Substitutions in a minibinder against a TetR family transcriptional regulator

The starting design is a 63-residue minibinder that rests its first two helices against a TetR family transcriptional regulator from Actinomycetes. All structures and binding changes here are computed, not measured.

Target: MARRREQVLDAALEVLGSEGARRLTYQAVDAAAGVPSGTTSNHFRNRAALVDGLVDHLEALERRDWERVSAEAAPAGVGELADEVTRFLRYAIGPARARTAARFALSLESTARPELRAALARGREAAIDRGTEWLRRLGSRTPRRHCEILLDHLDGVTFRQLTFPAEDFDPRPGIHGLLNGLLNGLLDELPG

Starting design: MTRDELFDKGLDDYDAAFKASGDPNSPVPVKLFEFHNAFADGLPADEPAERYNSILAEFEAEQ

Predicted starting complex, target first:
């Protein structure tokens, strides 16, 4: 039961992220999941219920990703943090591209459905909490503010690479420069 | 091969496939995407390299 629902939601994220919101139908999801016709409608009465399930499932997946990353050694310096953030970004716009595109689509849906915002906000807050701890250890005097600036940059870079993909994409120099600017105080005057 | 090295190899393989095809959606087969999801779910470390190579071999054979 729980595994079949999760299977459907994984497929629905793939359909949403790879084919777009107009393709998010019961039939498309059943086909993508390799399950019998009617399986998705058995779990989700309507599109709104499916979208609710997608947002909750996405939050759970992002939480698991961060829990696994947290089990590894924390970055010892700016270079290692830049490497870790770059690895995460490359994963997000590469192998996990469809899931990441779905996250942006659901974020836009939340502008009309504020009940979706709480689950999306929990995922972002988990990332902020994680990055805040790393930046604090590296000497940031305002680690939460610095983490929010970093995450805003990553969202922008991610969105750009999703919408205008470039084969020469290389996010590390920008990430490394931003981190140095934040930790050396050069960017402390920027609006929060 | 460690889990980190295998993860980095997956990123490099994705980038190479994207550069070769020009299609950011086409180069990553569903099986590699499923492997990366399962890696996040904590699959046993003793099999990751063999499983990754098996998936790549199947993908290359289907091209």
């Amino acid at each position: 039961m729980a595994r079949r629902r999760e299977q459907v939601l994984d497929a629905a994220l793939e359909v949403l992220g790879s084919e777009g919101a107009r393709r998010l139908t019961y039939q498309a999801v059943d086909a993508a999941a390799g399950v019998p016709s009617g399986t998705t409608s058995n779990h989700f009465r309507n599109r709104a219920a499916l979208v609710d399930g997608l947002v909750d499932h996405l939050e759970a997946l992002e939480r698991r990703d961060w829990e696994r990353v947290s089990a590894e050694a924390a970055p010892a310096g700016v270079g290692e943090l830049a490497d870790e953030v770059t690895r995460f970004l490359r994963y997000a716009i590469g192998p996990a591209r469809a899931r990441t595109a779905a996250r942006f689509a659901l974020s836009l849906e939340s502008t009309a459905r504020p009940e979706l915002r709480a689950a999306l906000a929990r995922g972002r807050e988990a990332a902020i909490d994680r990055g805040t701890e790393w930046l604090r250890r590296l000497g940031s005097r305002t680690p939460r503010r610095h983490c929010e600036i970093l995450l805003d940059h990553l969202d922008g870079v991610t969105f750009r690479q999703l919408t205008f993909p470039a084969e020469d994409f290389d996010p590390r120099p920008g990430i490394h420069g931003l981190l140095n600017g934040l930790l050396n105080g050069l960017l402390d005057e920027l609006p929060g | 091969m460690t889990r980190d090295e295998l993860f980095d190899k997956g990123l490099d393989d994705y980038d190479a496939a994207f550069k070769a095809s020009g299609d950011p959606n086409s180069p990553v087969p569903v099986k590699l995407f499923e492997f990366h999801n399962a890696f996040a779910d904590g699959l046993p470390a003793d099999e990751p390299a063999e499983r990754y190579n098996s998936i790549l071999a199947e993908f290359e054979a289907e091209q």

On binder helix 1, Phe7, Leu11 and Tyr14 cover the target surface around Tyr91 and Pro95, flanked by aspartates that pair with target Arg87 and Arg90. Helix 2 adds Phe33 and His36 to this patch and reaches target Arg64 and Arg68. Each mutant is made from the best design so far, called the parent.

1. On a quick pass, Asp4Glu/Phe7Leu/Val28Ser is predicted to hurt binding. In the parent, Phe7 lies against target Arg87 and Tyr91, Asp4 pairs with that arginine, and Val28 has no stable contact. Losing the aromatic ring may cost packing, but the mutant cannot be placed reliably.

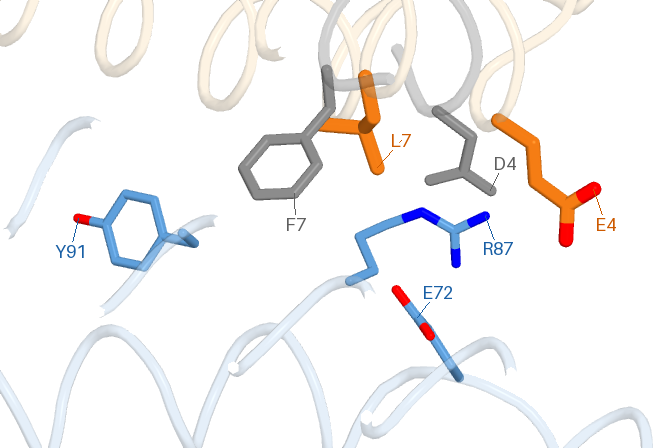
Phe7Leu and Asp4Glu near target Glu72, Arg87 and Tyr91, with old side chains gray, new ones orange and target residues blue. The close-ups each come from a single predicted structure, whose polar contacts are dashed; the description keeps to bonds found in a majority of the models.

2. With Phe18Lys/His36Glu/Asn37Phe, the predicted hold on the target loosens. The parent's Phe18 meets target Pro165 through Glu167, while its His36 covers target Tyr91 and Pro95 and its Asn37 only grazes the surface. The new contacts are uncertain, though glutamate plausibly suits the largely nonpolar patch poorly.

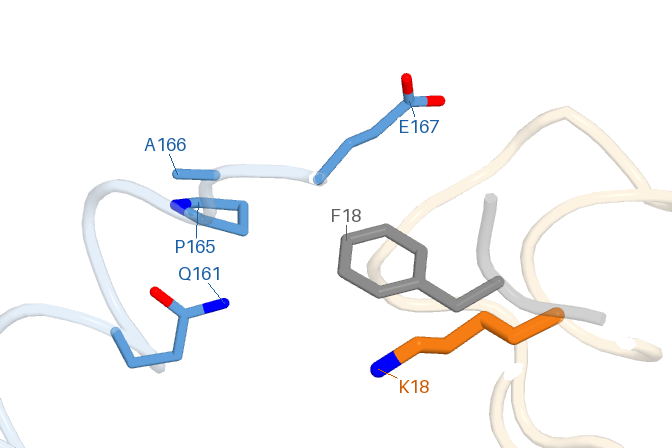
Phe18Lys beside target Pro165, Ala166 and Glu167.

3. Modeling suggests that Leu11Ala/Phe18Asn/Asp41Asn greatly loosens binding. Binder Leu11 sits among target Arg87, Arg90, Tyr91 and Pro95, a space alanine probably underfills. The binder also gives up the Phe18 ring and the charge that pairs with target Arg64. No dependable pose emerges to separate these effects.

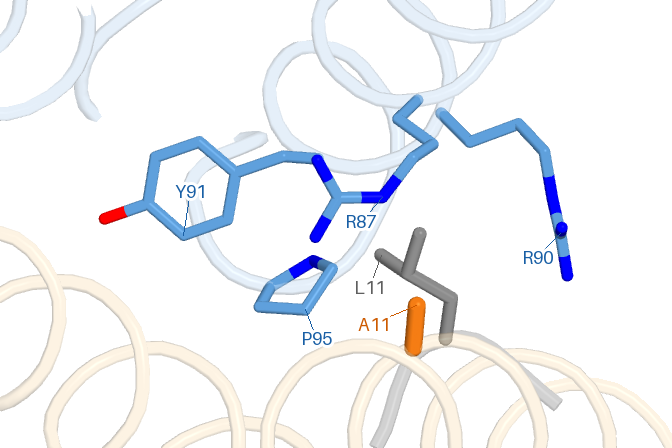
Leu11Ala, overlaid on the parent's pose, among target Arg87, Arg90, Tyr91 and Pro95.

4. With Leu11Val/Phe33Leu, the binder is expected to rank below the parent. Both original side chains touch target Pro95. Smaller replacements may cover it less well, although the mutant's placement is unresolved.

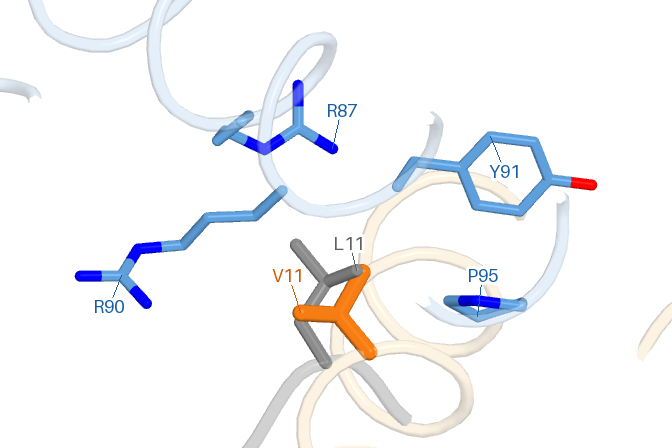
Leu11Val with target Arg87, Arg90, Tyr91 and Pro95.

5. After Asp12Glu/Pro24Gln/His36Met, predicted binding is far looser. These substitutions alter a salt-bridge partner of target Arg90, a loop proline against target Arg97 and Pro165, and the ring over target Tyr91 and Pro95. Lost ring packing or loop rigidity could matter, but there is no trustworthy pose to check.

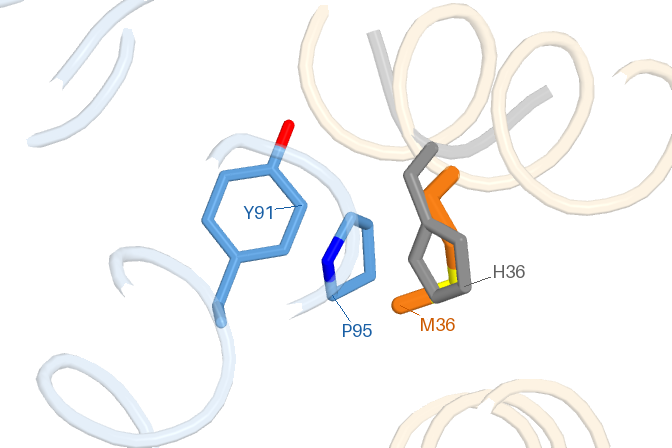
His36Met beside target Tyr91 and Pro95.

6. The binder bearing Leu11Glu/Tyr14His/Asp15Glu is predicted to fall far short of the parent. Its geometry is uncertain, but burying a charge in place of binder Leu11 is probably costly. The other substitutions shrink the ring against target Gly94 and Pro95 and lengthen an acid paired with target Arg90.

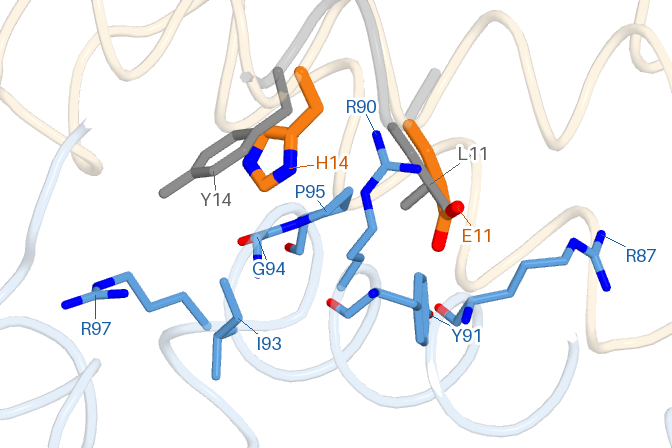
Leu11Glu and Tyr14His, overlaid on the parent's pose, near target Arg90, Tyr91, Gly94 and Pro95.

7. A quick look at Arg3Asp/Gly42Tyr predicts much weaker binding. Binder Arg3 lies near target Arg68, so reversing its charge should ease repulsion, and the contacts do not explain the result. Binder Gly42, which only brushes that arginine, may allow a loop shape that tyrosine resists. The mutant has no reliable pose, and the starting design remains the parent.

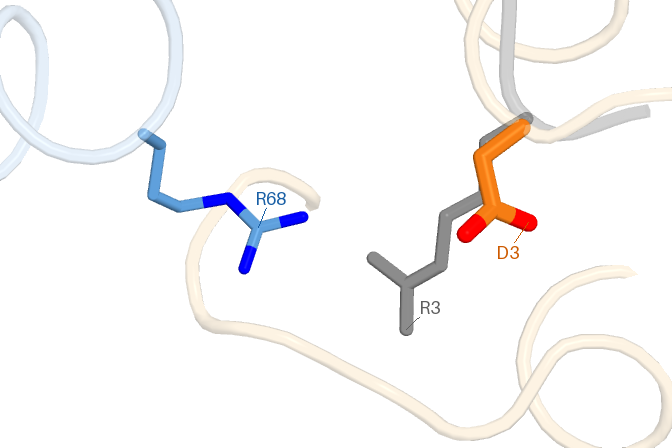
Arg3Asp, overlaid on the parent's pose, near target Arg68.

8. With Asp4Leu/Ala40Phe, the predicted hold tightens. Binder position 4 loses its salt bridge to target Arg87, but escapes the like charge of target Glu72 and packs against target Ala71. Binder Phe40 lies against target Arg68, where alanine made a backbone hydrogen bond, and binder Phe33 gains contact with target Tyr91. Added nonpolar packing plausibly helps. Both substitutions carry forward.

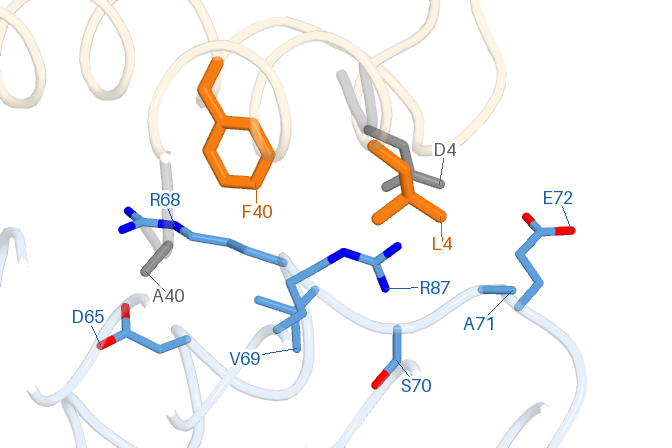
Asp4Leu and Ala40Phe with target Arg68, Ala71, Glu72 and Arg87.

9. The modeled complex suggests that Asp15Glu/Phe18Glu leaves binding about the same. Binder Glu15 keeps the salt bridge to target Arg90, and position 18 trades packing for a bridge to target Arg97. Binder Leu11 and Pro24 lose contacts, perhaps offsetting that gain. The parent stays.

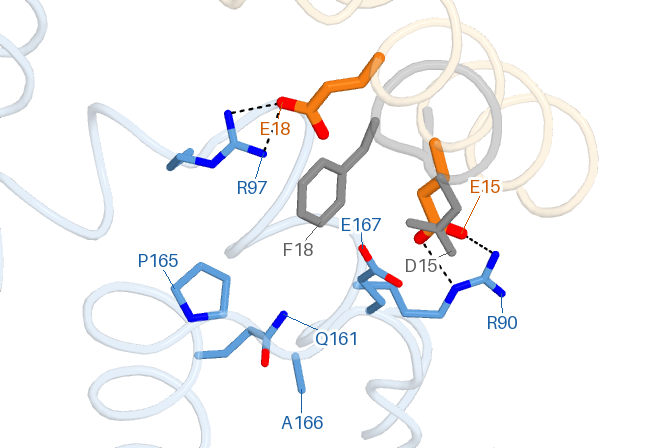
Phe18Glu and Asp15Glu near target Arg90, Arg97 and Pro165.

10. With Asn25Trp/Pro29Thr/Phe33Tyr, the binder is expected to rank above the parent. Where asparagine hardly reached the target, Trp25 lies against target Ser18, Arg97 and Ala98. Binder Thr29 and Leu32 now meet target Pro95, and binder Tyr33 adds target Ala96 to its contacts. The broader footprint may explain the gain, and all three substitutions are kept.

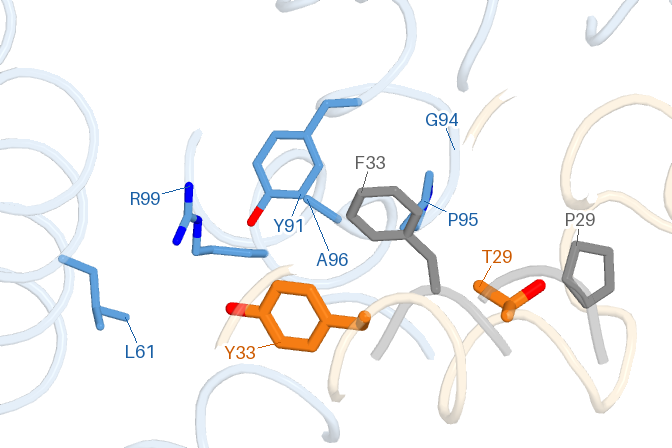
Phe33Tyr and Pro29Thr near target Tyr91, Pro95 and Ala96, with the old binder overlaid on the new pose.

11. After Asp8Gln/Val30His/Phe39Tyr, the binder is predicted to bind more loosely. Neutral Gln8 cannot keep the salt bridge to target Arg87, while binder positions 30 and 39 only skim the target before and after. The lost charge pair is the likeliest cause, though it is not tested alone.

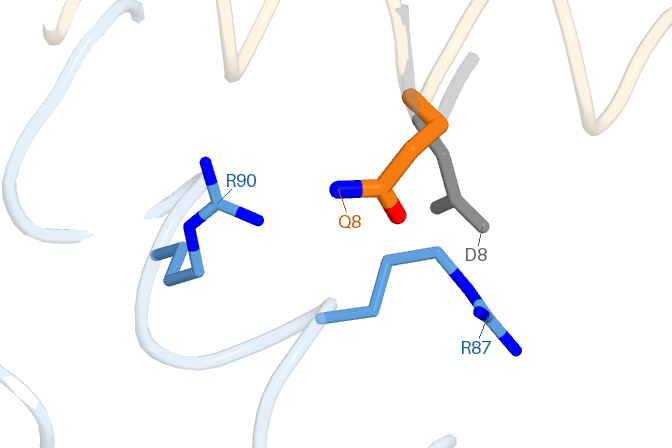
Asp8Gln beside target Arg87 and Arg90.

12. The binder bearing Phe18Glu/Pro48Leu is predicted to outperform the parent. Its Glu18 again pairs with target Arg97, while its Leu48, on helix 3, makes no lasting contact. Binder Arg3 gains a salt bridge to target Glu72 and binder Phe39 settles against target Arg68, although binder Leu11, Pro24 and Thr29 shed contacts. Phe18Glu also appears in the neutral mutant 9, so context or Pro48Leu may matter. Both substitutions carry forward.

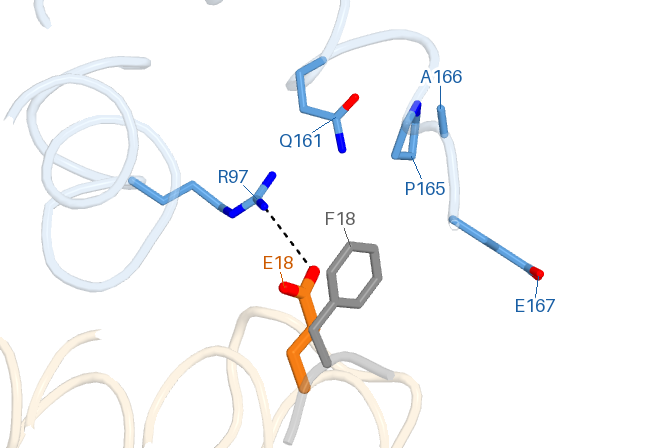
Phe18Glu with target Arg97, Pro165 and Glu167.

13. On a quick pass, Trp25Asn/His36Phe/Phe40Lys seems to hurt predicted binding. Binder Asn25 loses the tryptophan's packing, whereas Phe36 keeps the histidine's partners. Binder Lys40 pairs with target Asp65 and hydrogen-bonds to target Tyr91, but gives up most of the ring's packing and approaches the like charge of target Arg99. The new polar contacts apparently fail to make up for the losses.

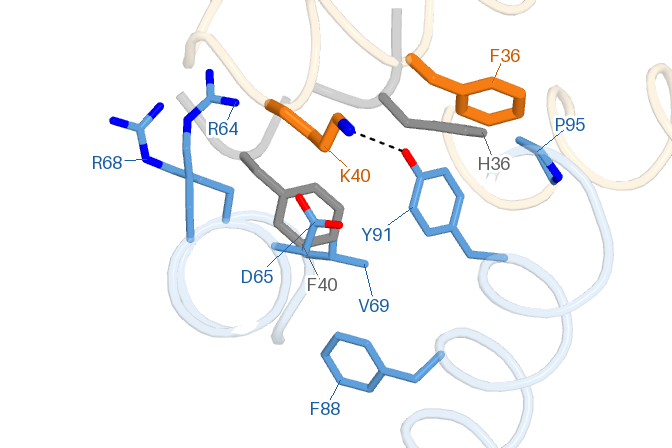
Phe40Lys and His36Phe among target Asp65, Arg68, Tyr91 and Pro95.

14. With Asp13Leu/Asp15Glu/Tyr33Arg, the computed hold tightens. Binder Glu15 retains the bridge to target Arg90, binder Arg33 packs only against target Pro95, and position 13 stays off the interface. Elsewhere, binder Leu4 gains target Glu72 and Ala73, while some other packing is lost. The contacts offer no clear explanation, though leucine and glutamate both favor helices more than aspartate does. All three substitutions are kept.

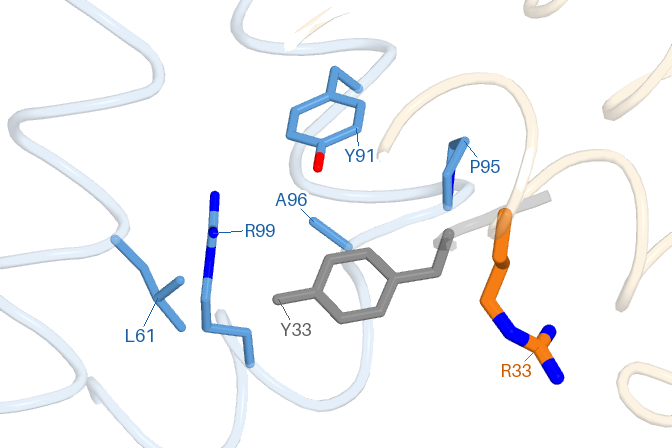
Tyr33Arg near target Tyr91, Pro95 and Ala96.

15. The modeled complex suggests that Glu15Phe/Asp41Leu makes little difference to binding. Salt bridges to target Arg90 and Arg64 disappear. In exchange, binder Phe15 packs against target Arg90, Ile93 and Gly94, and binder Asn37 hydrogen-bonds to target Arg64. The trades seem to cancel, and the parent stays.

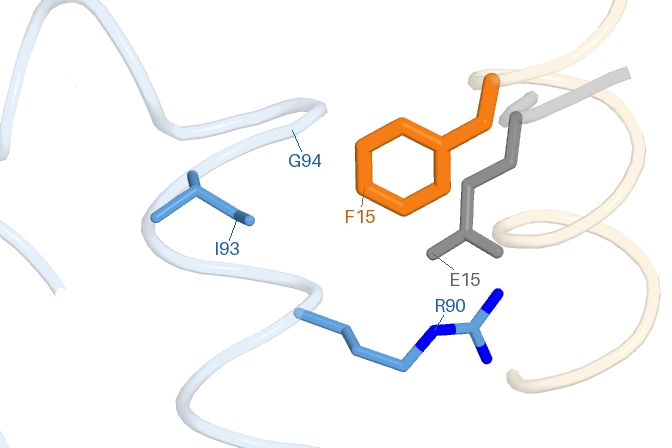
Glu15Phe beside target Arg90, Ile93 and Gly94.

16. With Leu4Phe/Phe40Tyr, the binder is expected to rank alongside the parent. Its Phe4 touches target Glu72, Ala73 and Arg87 just as leucine does, and its Tyr40 keeps the ring's contacts except target Val69. New hydrogen bonds from binder Asn37 and Asp41 bring no evident net benefit, and neither substitution is kept.

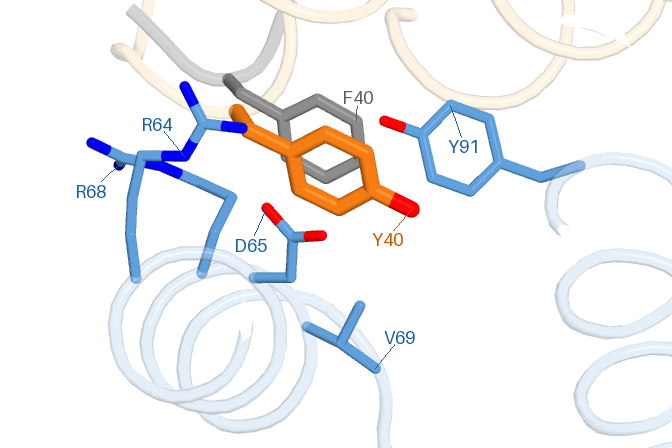
Phe40Tyr among target Arg64, Asp65, Arg68, Val69 and Tyr91.

The best design of the series is mutant 14, which has a confidently modeled interface and ranks far above the start in predicted binding. It carries Asp4Leu/Asp13Leu/Asp15Glu/Phe18Glu/Asn25Trp/Pro29Thr/Phe33Arg/Ala40Phe/Pro48Leu.

Final design: MTRLELFDKGLDLYEAAEKASGDPWSPVTVKLREFHNAFFDGLPADELAERYNSILAEFEAEQ

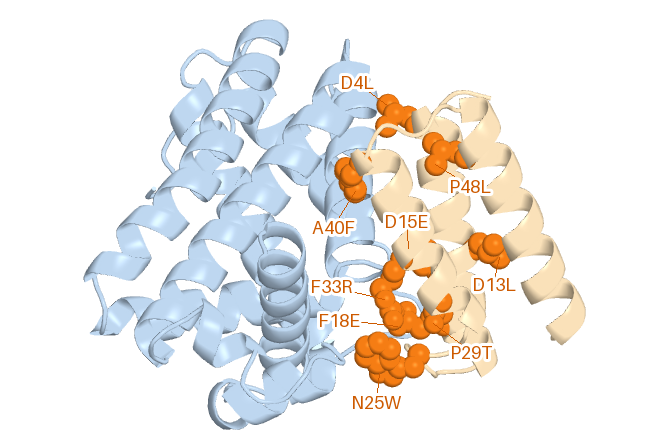
The whole final complex, with the target pale blue, the binder pale orange and side chains that differ from the start as orange spheres.

The predictions favor a binder that covers target Tyr91 and Pro95 with leucine at position 11 and rings at 7, 14 and 36. They favor extending this patch with a bulky nonpolar residue at binder position 4, tryptophan at 25 and an aromatic ring at 40. Position 33 need not be aromatic. Around the patch, acids at binder positions 8, 12, 15, 18 and 41 pair with target arginines, although 15 and 41 together tolerate nonpolar replacements.

The predictions disfavor shrinking or charging binder Leu11, neutralizing Asp8, and giving up the rings at 7, 25, 36 or 40. Because every mutant combines substitutions, these preferences for single positions remain inferences.